# Mutating a nanobody against a Hymenobacter protein

The target was a tetrapyrrole biosynthesis glutamyl-tRNA reductase dimerisation domain-containing protein from Hymenobacter, possibly a single domain of it.

Target sequence: MLNPSKHPPELVSIRKQMHRLFREPHDVQLLLELRGEWQQQLETLQQQPLEPGVAQVVTKALERLRELAAFALPSRFSREDQRKLYFDRLTSAVEDF

Starting nanobody, numbered sequentially along the chain: QVQLQESGGGLVQPGGSLRLSCAASGRTISRDAVSWFRQAPGKEREFVAVALAYGGFAFYADSVQGRFTVSRDDAKNTVYLQMNSLKPEDTAVYYCAILTSFSTLDEPDYWGQGTQVTVSS

Modelled complex:
């Protein structure tokens, strides 16, 4: 664990986008789109050599993002509560960034 | 192994208050959504509240909205349910449950043993 500031740009970008989501209005559609975009970015990143610690973090995040693709939002909750729940699960998926 | 221990149940008069605790061991819950369910005699288990891991968000069943408050103390690996203005219809066994990253609110991954709350004059 030599230098956190040398993380791949994709991880830095995703972390920055999560910080922005805490501060700015968003909806569930944006969160669904970001999940897919982040999965694609990380799959592309995984095709190149990565330091073992970074590779482990990327692999775990990909597992979580892929599983989140099938996550069923509970219809009994309001759209706002569904958004909050999805935001929570999306944040959990990338929290190690 | 993951274990959830509820406490704080008991007998209380209508209008009274109780605070339930759910202490987790075998897993750090700071990244989990933690929920409360209840089951009254002869009824199906029903959702009560959830404390989400991020954003400080919580939401509640309509029947308890405004009377119950869920909270977390991640340093103690514990979740609480503050129950105010209790009514006889709140009488039930209360369970805490852990949602990991990808379970639904209806299918938590881990359940506690339950604690009895009885609201009676």

All structures and outcomes here were computed, and none was confirmed by experiment.

## Trial 1: Ala53→Asp

The binder bearing Ala53→Asp was predicted to stick to the target far worse than the starting design, which remained the current lead. Ala53, in CDR2, had made a backbone hydrogen bond to the target's helical Asp88. The variant could not be placed reliably, perhaps because its new carboxylate was repelled by that of Asp88.

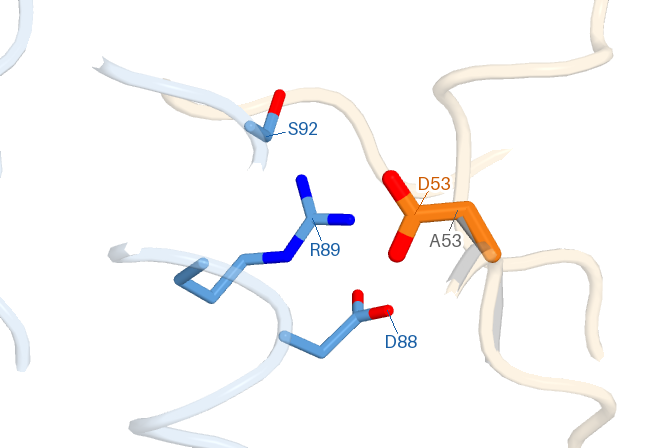
Ala53→Asp, laid onto the earlier pose near Asp88, Arg89 and Ser92, with the old side chain gray, the new one orange and target residues blue. These views use one predicted model apiece and draw its polar contacts as dashes; the discussion ignores those that don't recur across predictions.

## Trial 2: Phe57→Pro and Ser101→Glu

Swapped into the current lead, Phe57→Pro and Ser101→Glu severely impaired predicted binding. Phe57 in CDR2 had rested against the target's Lys84 and Phe87, while Ser101 in CDR3 only grazed its Arg89. No dependable complex emerged. Proline removes the aromatic ring and constrains the backbone, and glutamate adds charge, so either could have been responsible.

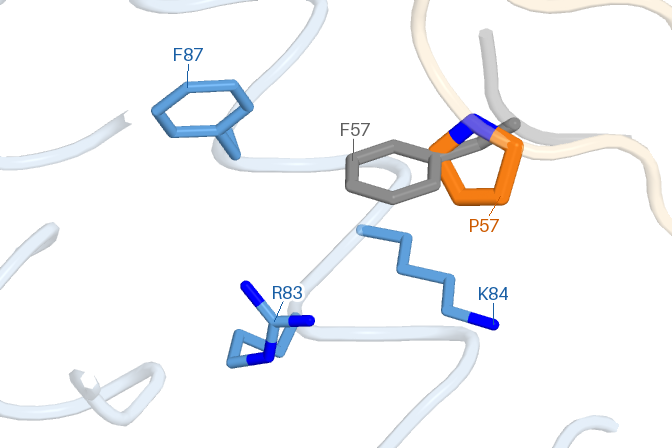
Phe57→Pro on the earlier pose, beside the target's Arg83, Lys84 and Phe87.

## Trial 3: Leu105→Asp

For Leu105→Asp, the prediction was a major setback. This CDR3 leucine had nestled among the target's Pro74, Phe77 and Leu85, and the variant had no well-defined binding position. Aspartate is costly to strip of water, which probably made it a poor fit for such a nonpolar patch.

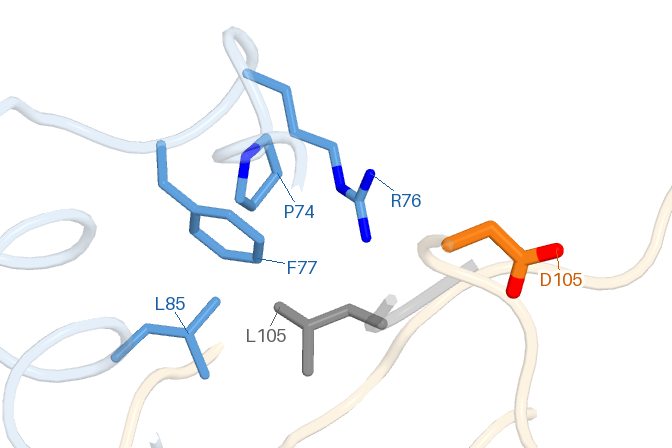
Leu105→Asp on the earlier pose, with the target's Pro74, Arg76, Phe77 and Leu85.

## Trial 4: Arg31→Gly

One would expect the Arg31→Gly variant to bind much more weakly than the current lead. Arg31 in CDR1 had formed salt bridges with the target's loop residues Glu95 and Asp96, although it also lay near the target's positively charged Arg64. With glycine the placement became uncertain, suggesting that the salt bridges were worth more than the repulsion cost.

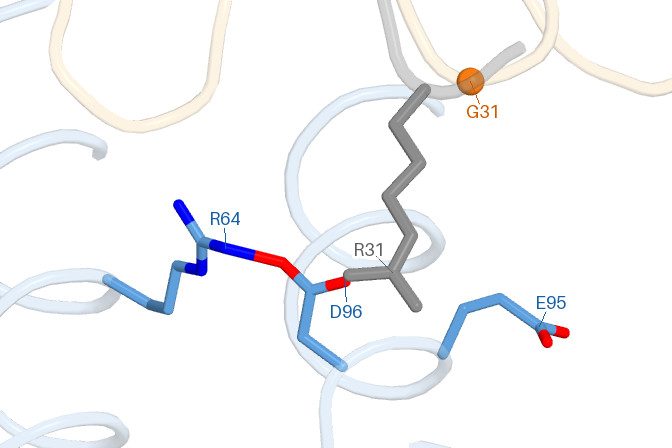
Arg31→Gly, shown with the target's Arg64, Glu95 and Asp96.

## Trial 5: Phe59→Leu and Ser101→Thr

Together, Phe59→Leu and Ser101→Thr were predicted to make a far better binder, and this variant became the current lead. Leu59 in CDR2 touched the same target residues as the phenylalanine had: Phe77, Asp81 and Lys84. Thr101, like the serine, merely brushed the target's Arg89. Elsewhere, the binder's Arg31 no longer sat close to the like charge of the target's Arg64.

These modest differences did not fully explain so large a gain. Leucine may have fitted more snugly, or branched threonine may have steadied CDR3, but neither mutation was tested alone.

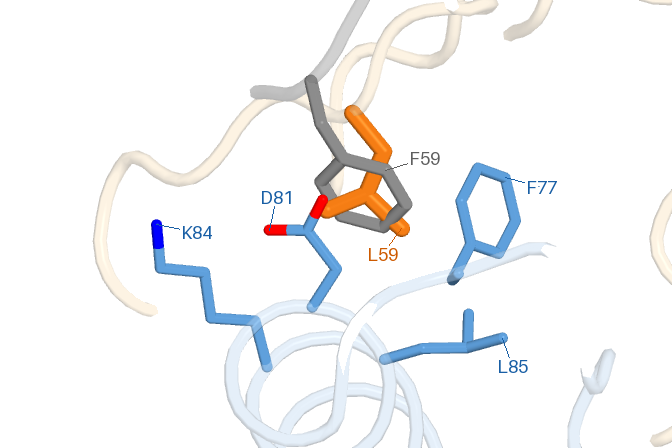
Phe59→Leu beside the target's Phe77, Asp81, Lys84 and Leu85.

## Trial 6: Leu59→Tyr

With Leu59→Tyr, the modelled binder bound far more weakly than the current lead. The leucine had lain against the target's Phe77, Asp81 and Lys84, whereas the tyrosine variant found no convincing position. Phenylalanine had been accommodated here, so a ring alone was an unlikely cause. The added hydroxyl may have been too bulky or too polar.

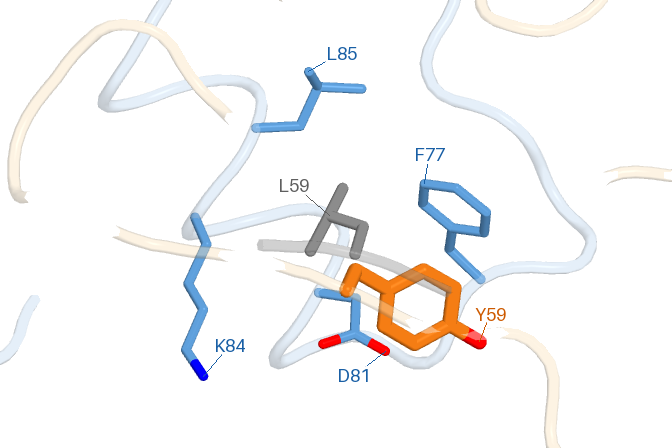
Leu59→Tyr with the target's Phe77, Asp81, Lys84 and Leu85.

## Trial 7: Ser103→Gln

The binder bearing Ser103→Gln was predicted to stick better than the current lead, and replaced it. Ser103 in CDR3 had only skimmed the target's Phe71. Glutamine reached Glu67 on a target helix, and the binder's Leu59 gained contact with the target's Leu85. A longer, uncharged side chain probably added contact surface and may have helped the binder settle more closely.

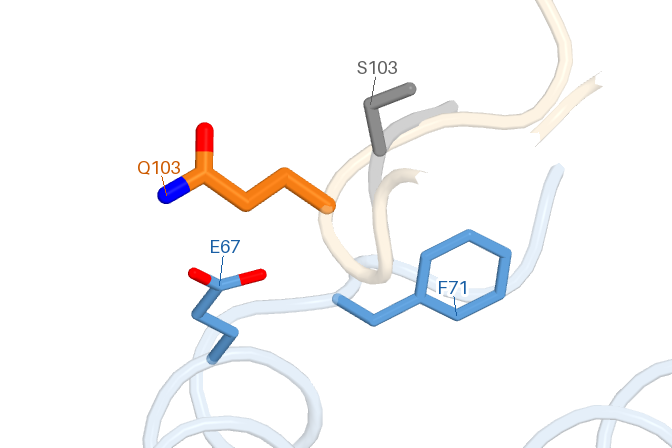
Ser103→Gln near the target's Glu67 and Phe71.

## Trial 8: Leu52→Asn

Introduced into the current lead, Leu52→Asn sharply reduced predicted binding. Leu52 in CDR2 had leaned on Lys84, Leu85 and Asp88 along a target helix, and the variant lacked a credible binding arrangement. Asparagine is close to leucine in size but polar, so this spot probably needed a hydrophobic side chain to cover Leu85 and the carbon chain of Lys84.

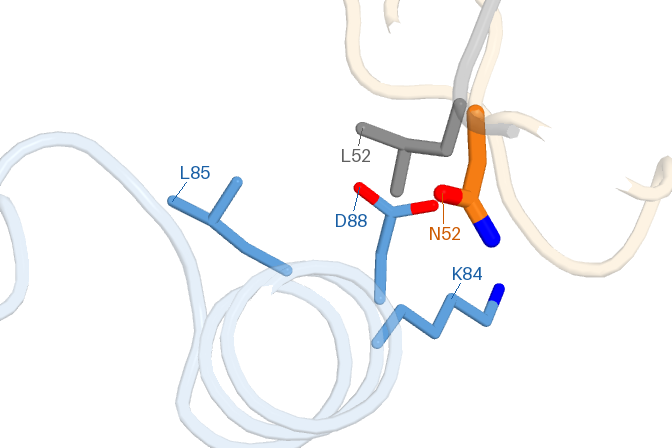
Leu52→Asn on the earlier pose, against the target's Lys84, Leu85 and Asp88.

## Trial 9: Leu99→Gln

The computed verdict on Leu99→Gln was a large setback. Leu99 in CDR3 had made only glancing contact with the target's Arg89, yet the variant could not be positioned with any certainty. That contact did not explain the loss; the leucine may instead have supported the shape of its own loop.

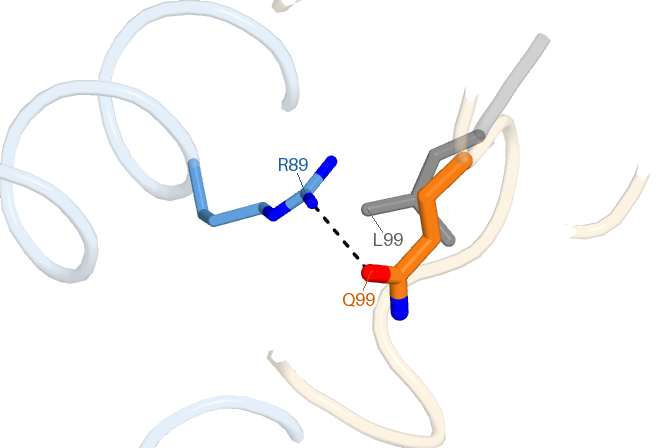
Leu99→Gln next to the target's Arg89.

## Trial 10: Ala53→Lys

One would expect the Ala53→Lys variant to bind more weakly than the current lead. Lysine kept the backbone hydrogen bond to the target's Asp88 and added a salt bridge to its Glu95, so the contacts alone did not account for the decline. Confining a long, charged side chain may have cost more than the bridge returned. With aspartate also disfavored, small, neutral alanine seemed the best fit of those tried.

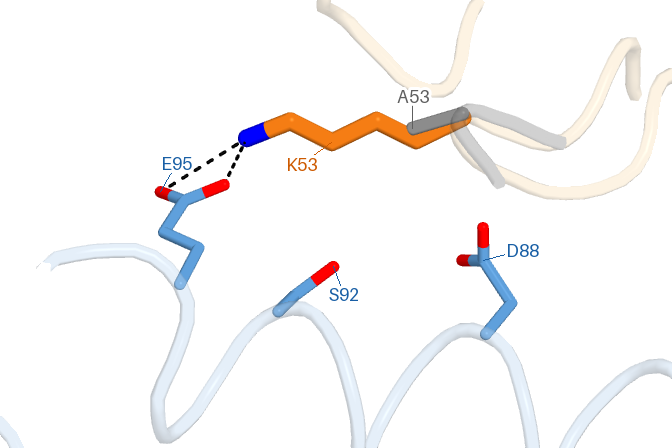
Ala53→Lys with the target's Asp88, Ser92 and Glu95.

## Trial 11: Arg31→Phe and Ala33→Phe

Against the current lead, Arg31→Phe and Ala33→Phe, both in CDR1, were predicted to leave a much poorer binder. Phe31 still touched the target's Glu95 but could not keep arginine's salt bridge to Asp96. Phe33 pressed against the target's Leu85, Asp88 and Arg89, where alanine had only grazed the latter two. Meanwhile, the binder's Leu59 lost contact with the target's Lys84. The missing charge, crowding by Phe33, or both could have outweighed the new contacts.

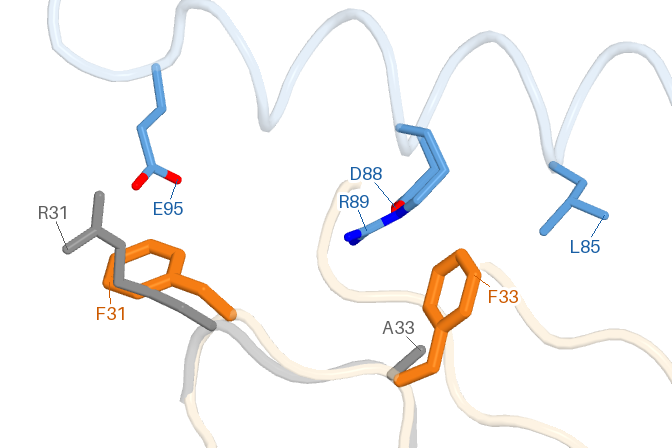
Arg31→Phe and Ala33→Phe, with the old binder laid onto the new pose, near the target's Leu85, Asp88, Arg89 and Glu95.

## Trial 12: Phe57→Lys and Leu59→Pro

Carrying Phe57→Lys and Leu59→Pro, the binder bound far more weakly than the current lead in the prediction. These CDR2 residues had jointly covered the target's Phe77, Asp81, Lys84, Leu85 and Phe87, and no trustworthy complex remained. Lysine may have been repelled by the target's Lys84, and proline may have distorted the backbone, but their effects could not be separated.

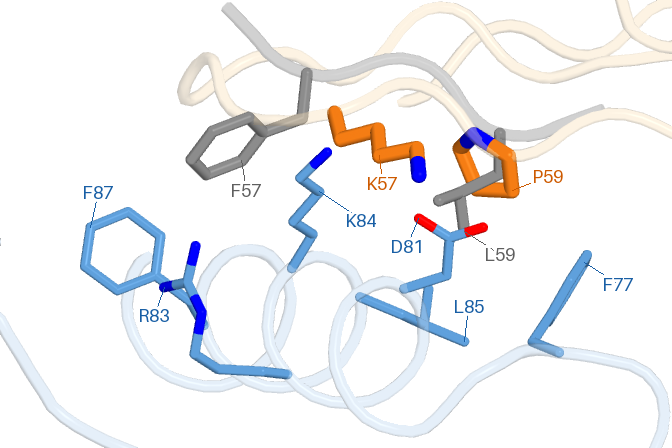
Leu59→Pro and Phe57→Lys on the earlier pose, with the target's Phe77, Asp81, Lys84, Leu85 and Phe87.

## Trial 13: Leu52→Tyr and Phe57→Met

The binder bearing Leu52→Tyr and Phe57→Met was expected to stick far worse than the current lead. Leu52 had met the target's Lys84, Leu85 and Asp88, and Phe57 its Lys84 and Phe87. The variant's position was unresolved. Tyrosine may have overfilled the leucine's space, while flexible methionine offered no flat ring to lay against Phe87; either might have sufficed.

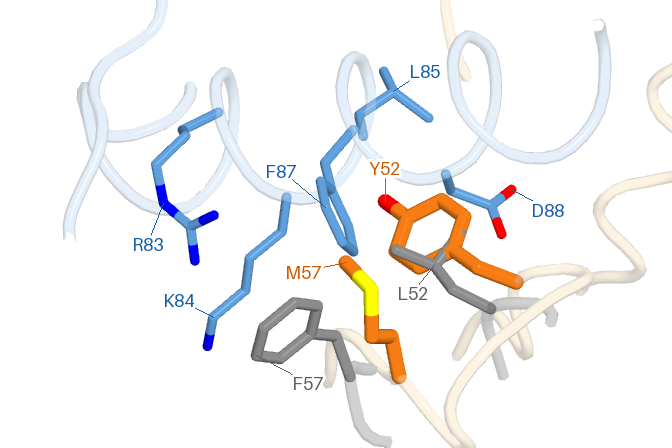
Leu52→Tyr and Phe57→Met beside the target's Lys84, Leu85, Phe87 and Asp88.

## Trial 14: Leu59→Lys and Gln103→Arg

Swapped into the current lead, Leu59→Lys and Gln103→Arg greatly weakened modelled binding. Leu59 had touched the target's Asp81 and Gln103 its Glu67, so positive charges might have found partners, but no reliable complex formed. Position 59 also faced the target's Phe77, Leu85 and Lys84, likely poor neighbors for lysine. The arginine's own effect remained unknown.

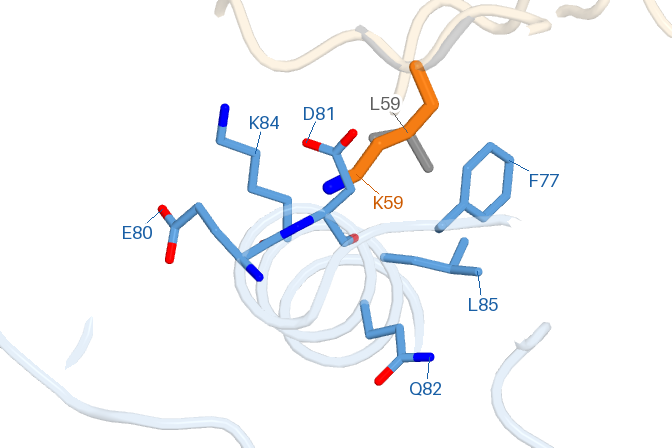
Leu59→Lys on the earlier pose, among the target's Phe77, Asp81, Lys84 and Leu85.

## Trial 15: Phe57→Tyr and Phe102→Tyr

The prediction for Phe57→Tyr with Phe102→Tyr was an essentially neutral change, and the current lead was kept. Tyr57 retained contact with the target's Lys84 and Phe87 and added a hydrogen bond to its Arg83. In CDR3, Phe102 had lain among the target's Arg64, Glu67, Arg89, Ser92 and Ala93, with a backbone hydrogen bond to Glu67. Tyr102 preserved all this, touched the target's Leu68 and hydrogen-bonded to Ser92.

The rings probably did the essential work. New hydrogen bonds often just replace bonds to water, although opposing effects of the two mutations could also have cancelled.

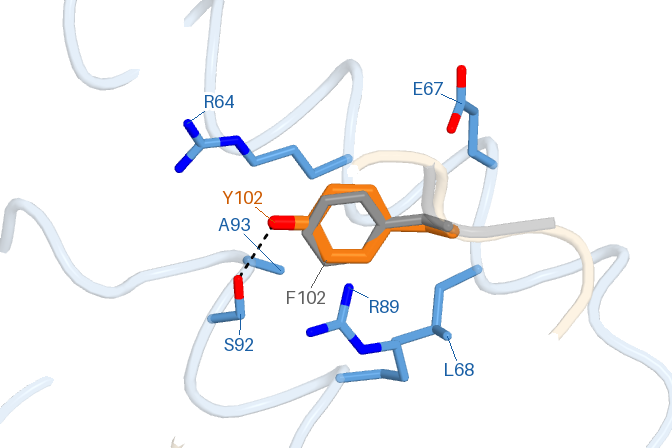
Phe102→Tyr among the target's Arg64, Glu67, Leu68, Arg89, Ser92 and Ala93.

## Trial 16: Arg31→Lys

One would expect the Arg31→Lys variant to bind much less tightly than the current lead. Arginine had rested on the target's Glu95 and formed a salt bridge with Asp96. Lysine kept the charge, yet the binder's placement became doubtful. Together with the glycine result, this suggested a need for arginine's reach and its flat, hydrogen-bonding guanidinium group.

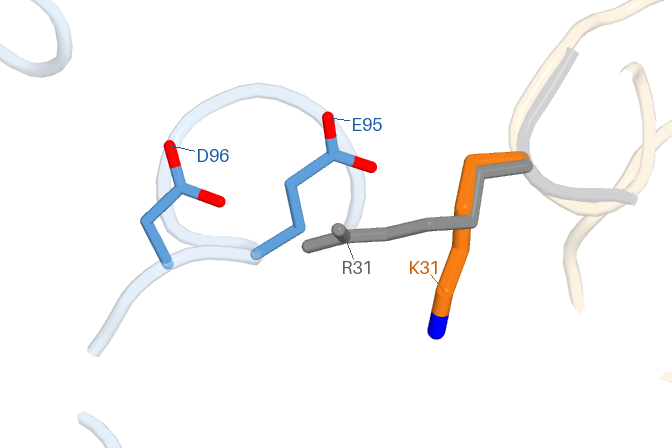
Arg31→Lys on the earlier pose, facing the target's Glu95 and Asp96.

## Trial 17: Leu59→Val and Leu99→Met

Leu59→Val and Leu99→Met were predicted to yield a far poorer binder than the current lead. Both kept hydrophobic character, but the variant had no clear binding position. Valine may have been too short to span the target's Phe77, Asp81, Lys84 and Leu85 as leucine had. Leu99 had only brushed the target's Arg89, but its earlier sensitivity to mutation left methionine an equally plausible cause.

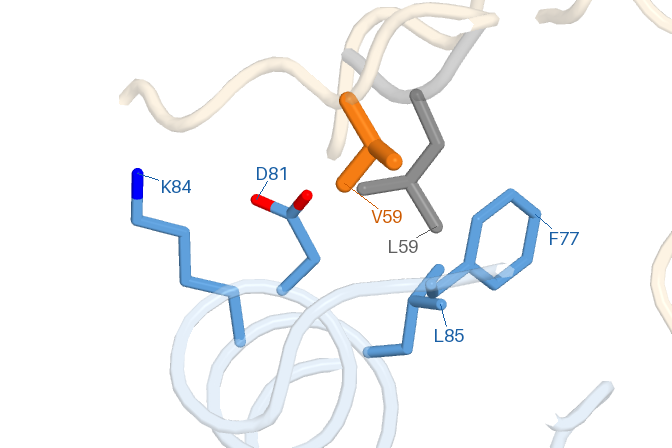
Leu59→Val with the target's Phe77, Asp81, Lys84 and Leu85.

## Trial 18: Phe57→Leu

With Phe57→Leu, computed binding was far weaker than for the current lead. Leucine still touched the target's Lys84 but lost Phe87, and contact gained between the binder's Leu105 and the target's Pro74 did not compensate. This single mutation gave the clearest sign that position 57 needed an aromatic ring, consistent with the tolerance of tyrosine and the losses in variants carrying proline, lysine or methionine.

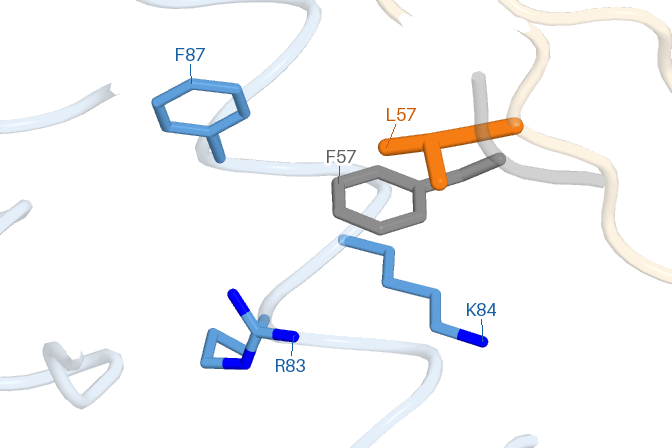
Phe57→Leu beside the target's Arg83, Lys84 and Phe87.

## Trial 19: Thr104→His

The binder bearing Thr104→His was predicted to stick far worse than the current lead. Thr104 in CDR3 had only lightly met Phe71 in a target loop, and the variant could not be placed dependably. So faint a contact left the loss unexplained, though histidine's larger ring may have disturbed CDR3.

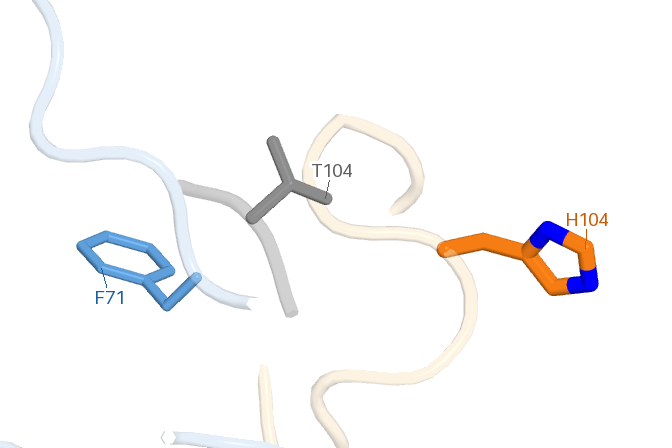
Thr104→His on the earlier pose, near the target's Phe71.

## What the predictions favored

The best design came from trial 7 and carried Phe59→Leu, Ser101→Thr and Ser103→Gln. Its modelled interface was confident, and it was predicted to bind far better than the starting nanobody.

Final sequence: QVQLQESGGGLVQPGGSLRLSCAASGRTISRDAVSWFRQAPGKEREFVAVALAYGGFALYADSVQGRFTVSRDDAKNTVYLQMNSLKPEDTAVYYCAILTTFQTLDEPDYWGQGTQVTVSS

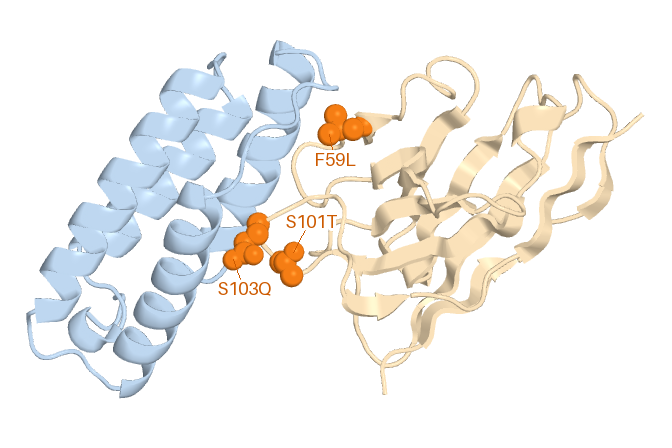
The whole final complex, with the target pale blue, the binder pale orange and side chains that differ from the start as orange spheres.

Along the target helix bearing Lys84, Leu85, Phe87 and Asp88, the predictions favored closely fitted, mostly nonpolar CDR2 side chains: leucine at 52 and 59, alanine at 53 and an aromatic ring at 57. The binder's Tyr54, never mutated, also lay against this helix, with hydrogen bonds to the target's Asp88 and Glu95.

In CDR1, they favored arginine at 31, paired with the target's Asp96. In CDR3, they favored a ring at 102, glutamine at 103 against the target's Glu67, and hydrophobic Leu105 against its Phe77 and Leu85. Thr101 made a backbone hydrogen bond to the target's Arg89 in the final model. Two untested binder residues completed the interface: framework Phe47 against the target's Phe77, and Asp106 in a salt bridge with its Arg76.

The predictions argued against polar or charged residues at binder positions 52, 59 and 105, either charge at 53, losing the ring at 57, and replacing Arg31 even with lysine. They also favored keeping Leu99 and Thr104 despite their faint contacts. Extra salt bridges or hydrogen bonds did not by themselves improve predicted binding, and a close fit appeared to matter more.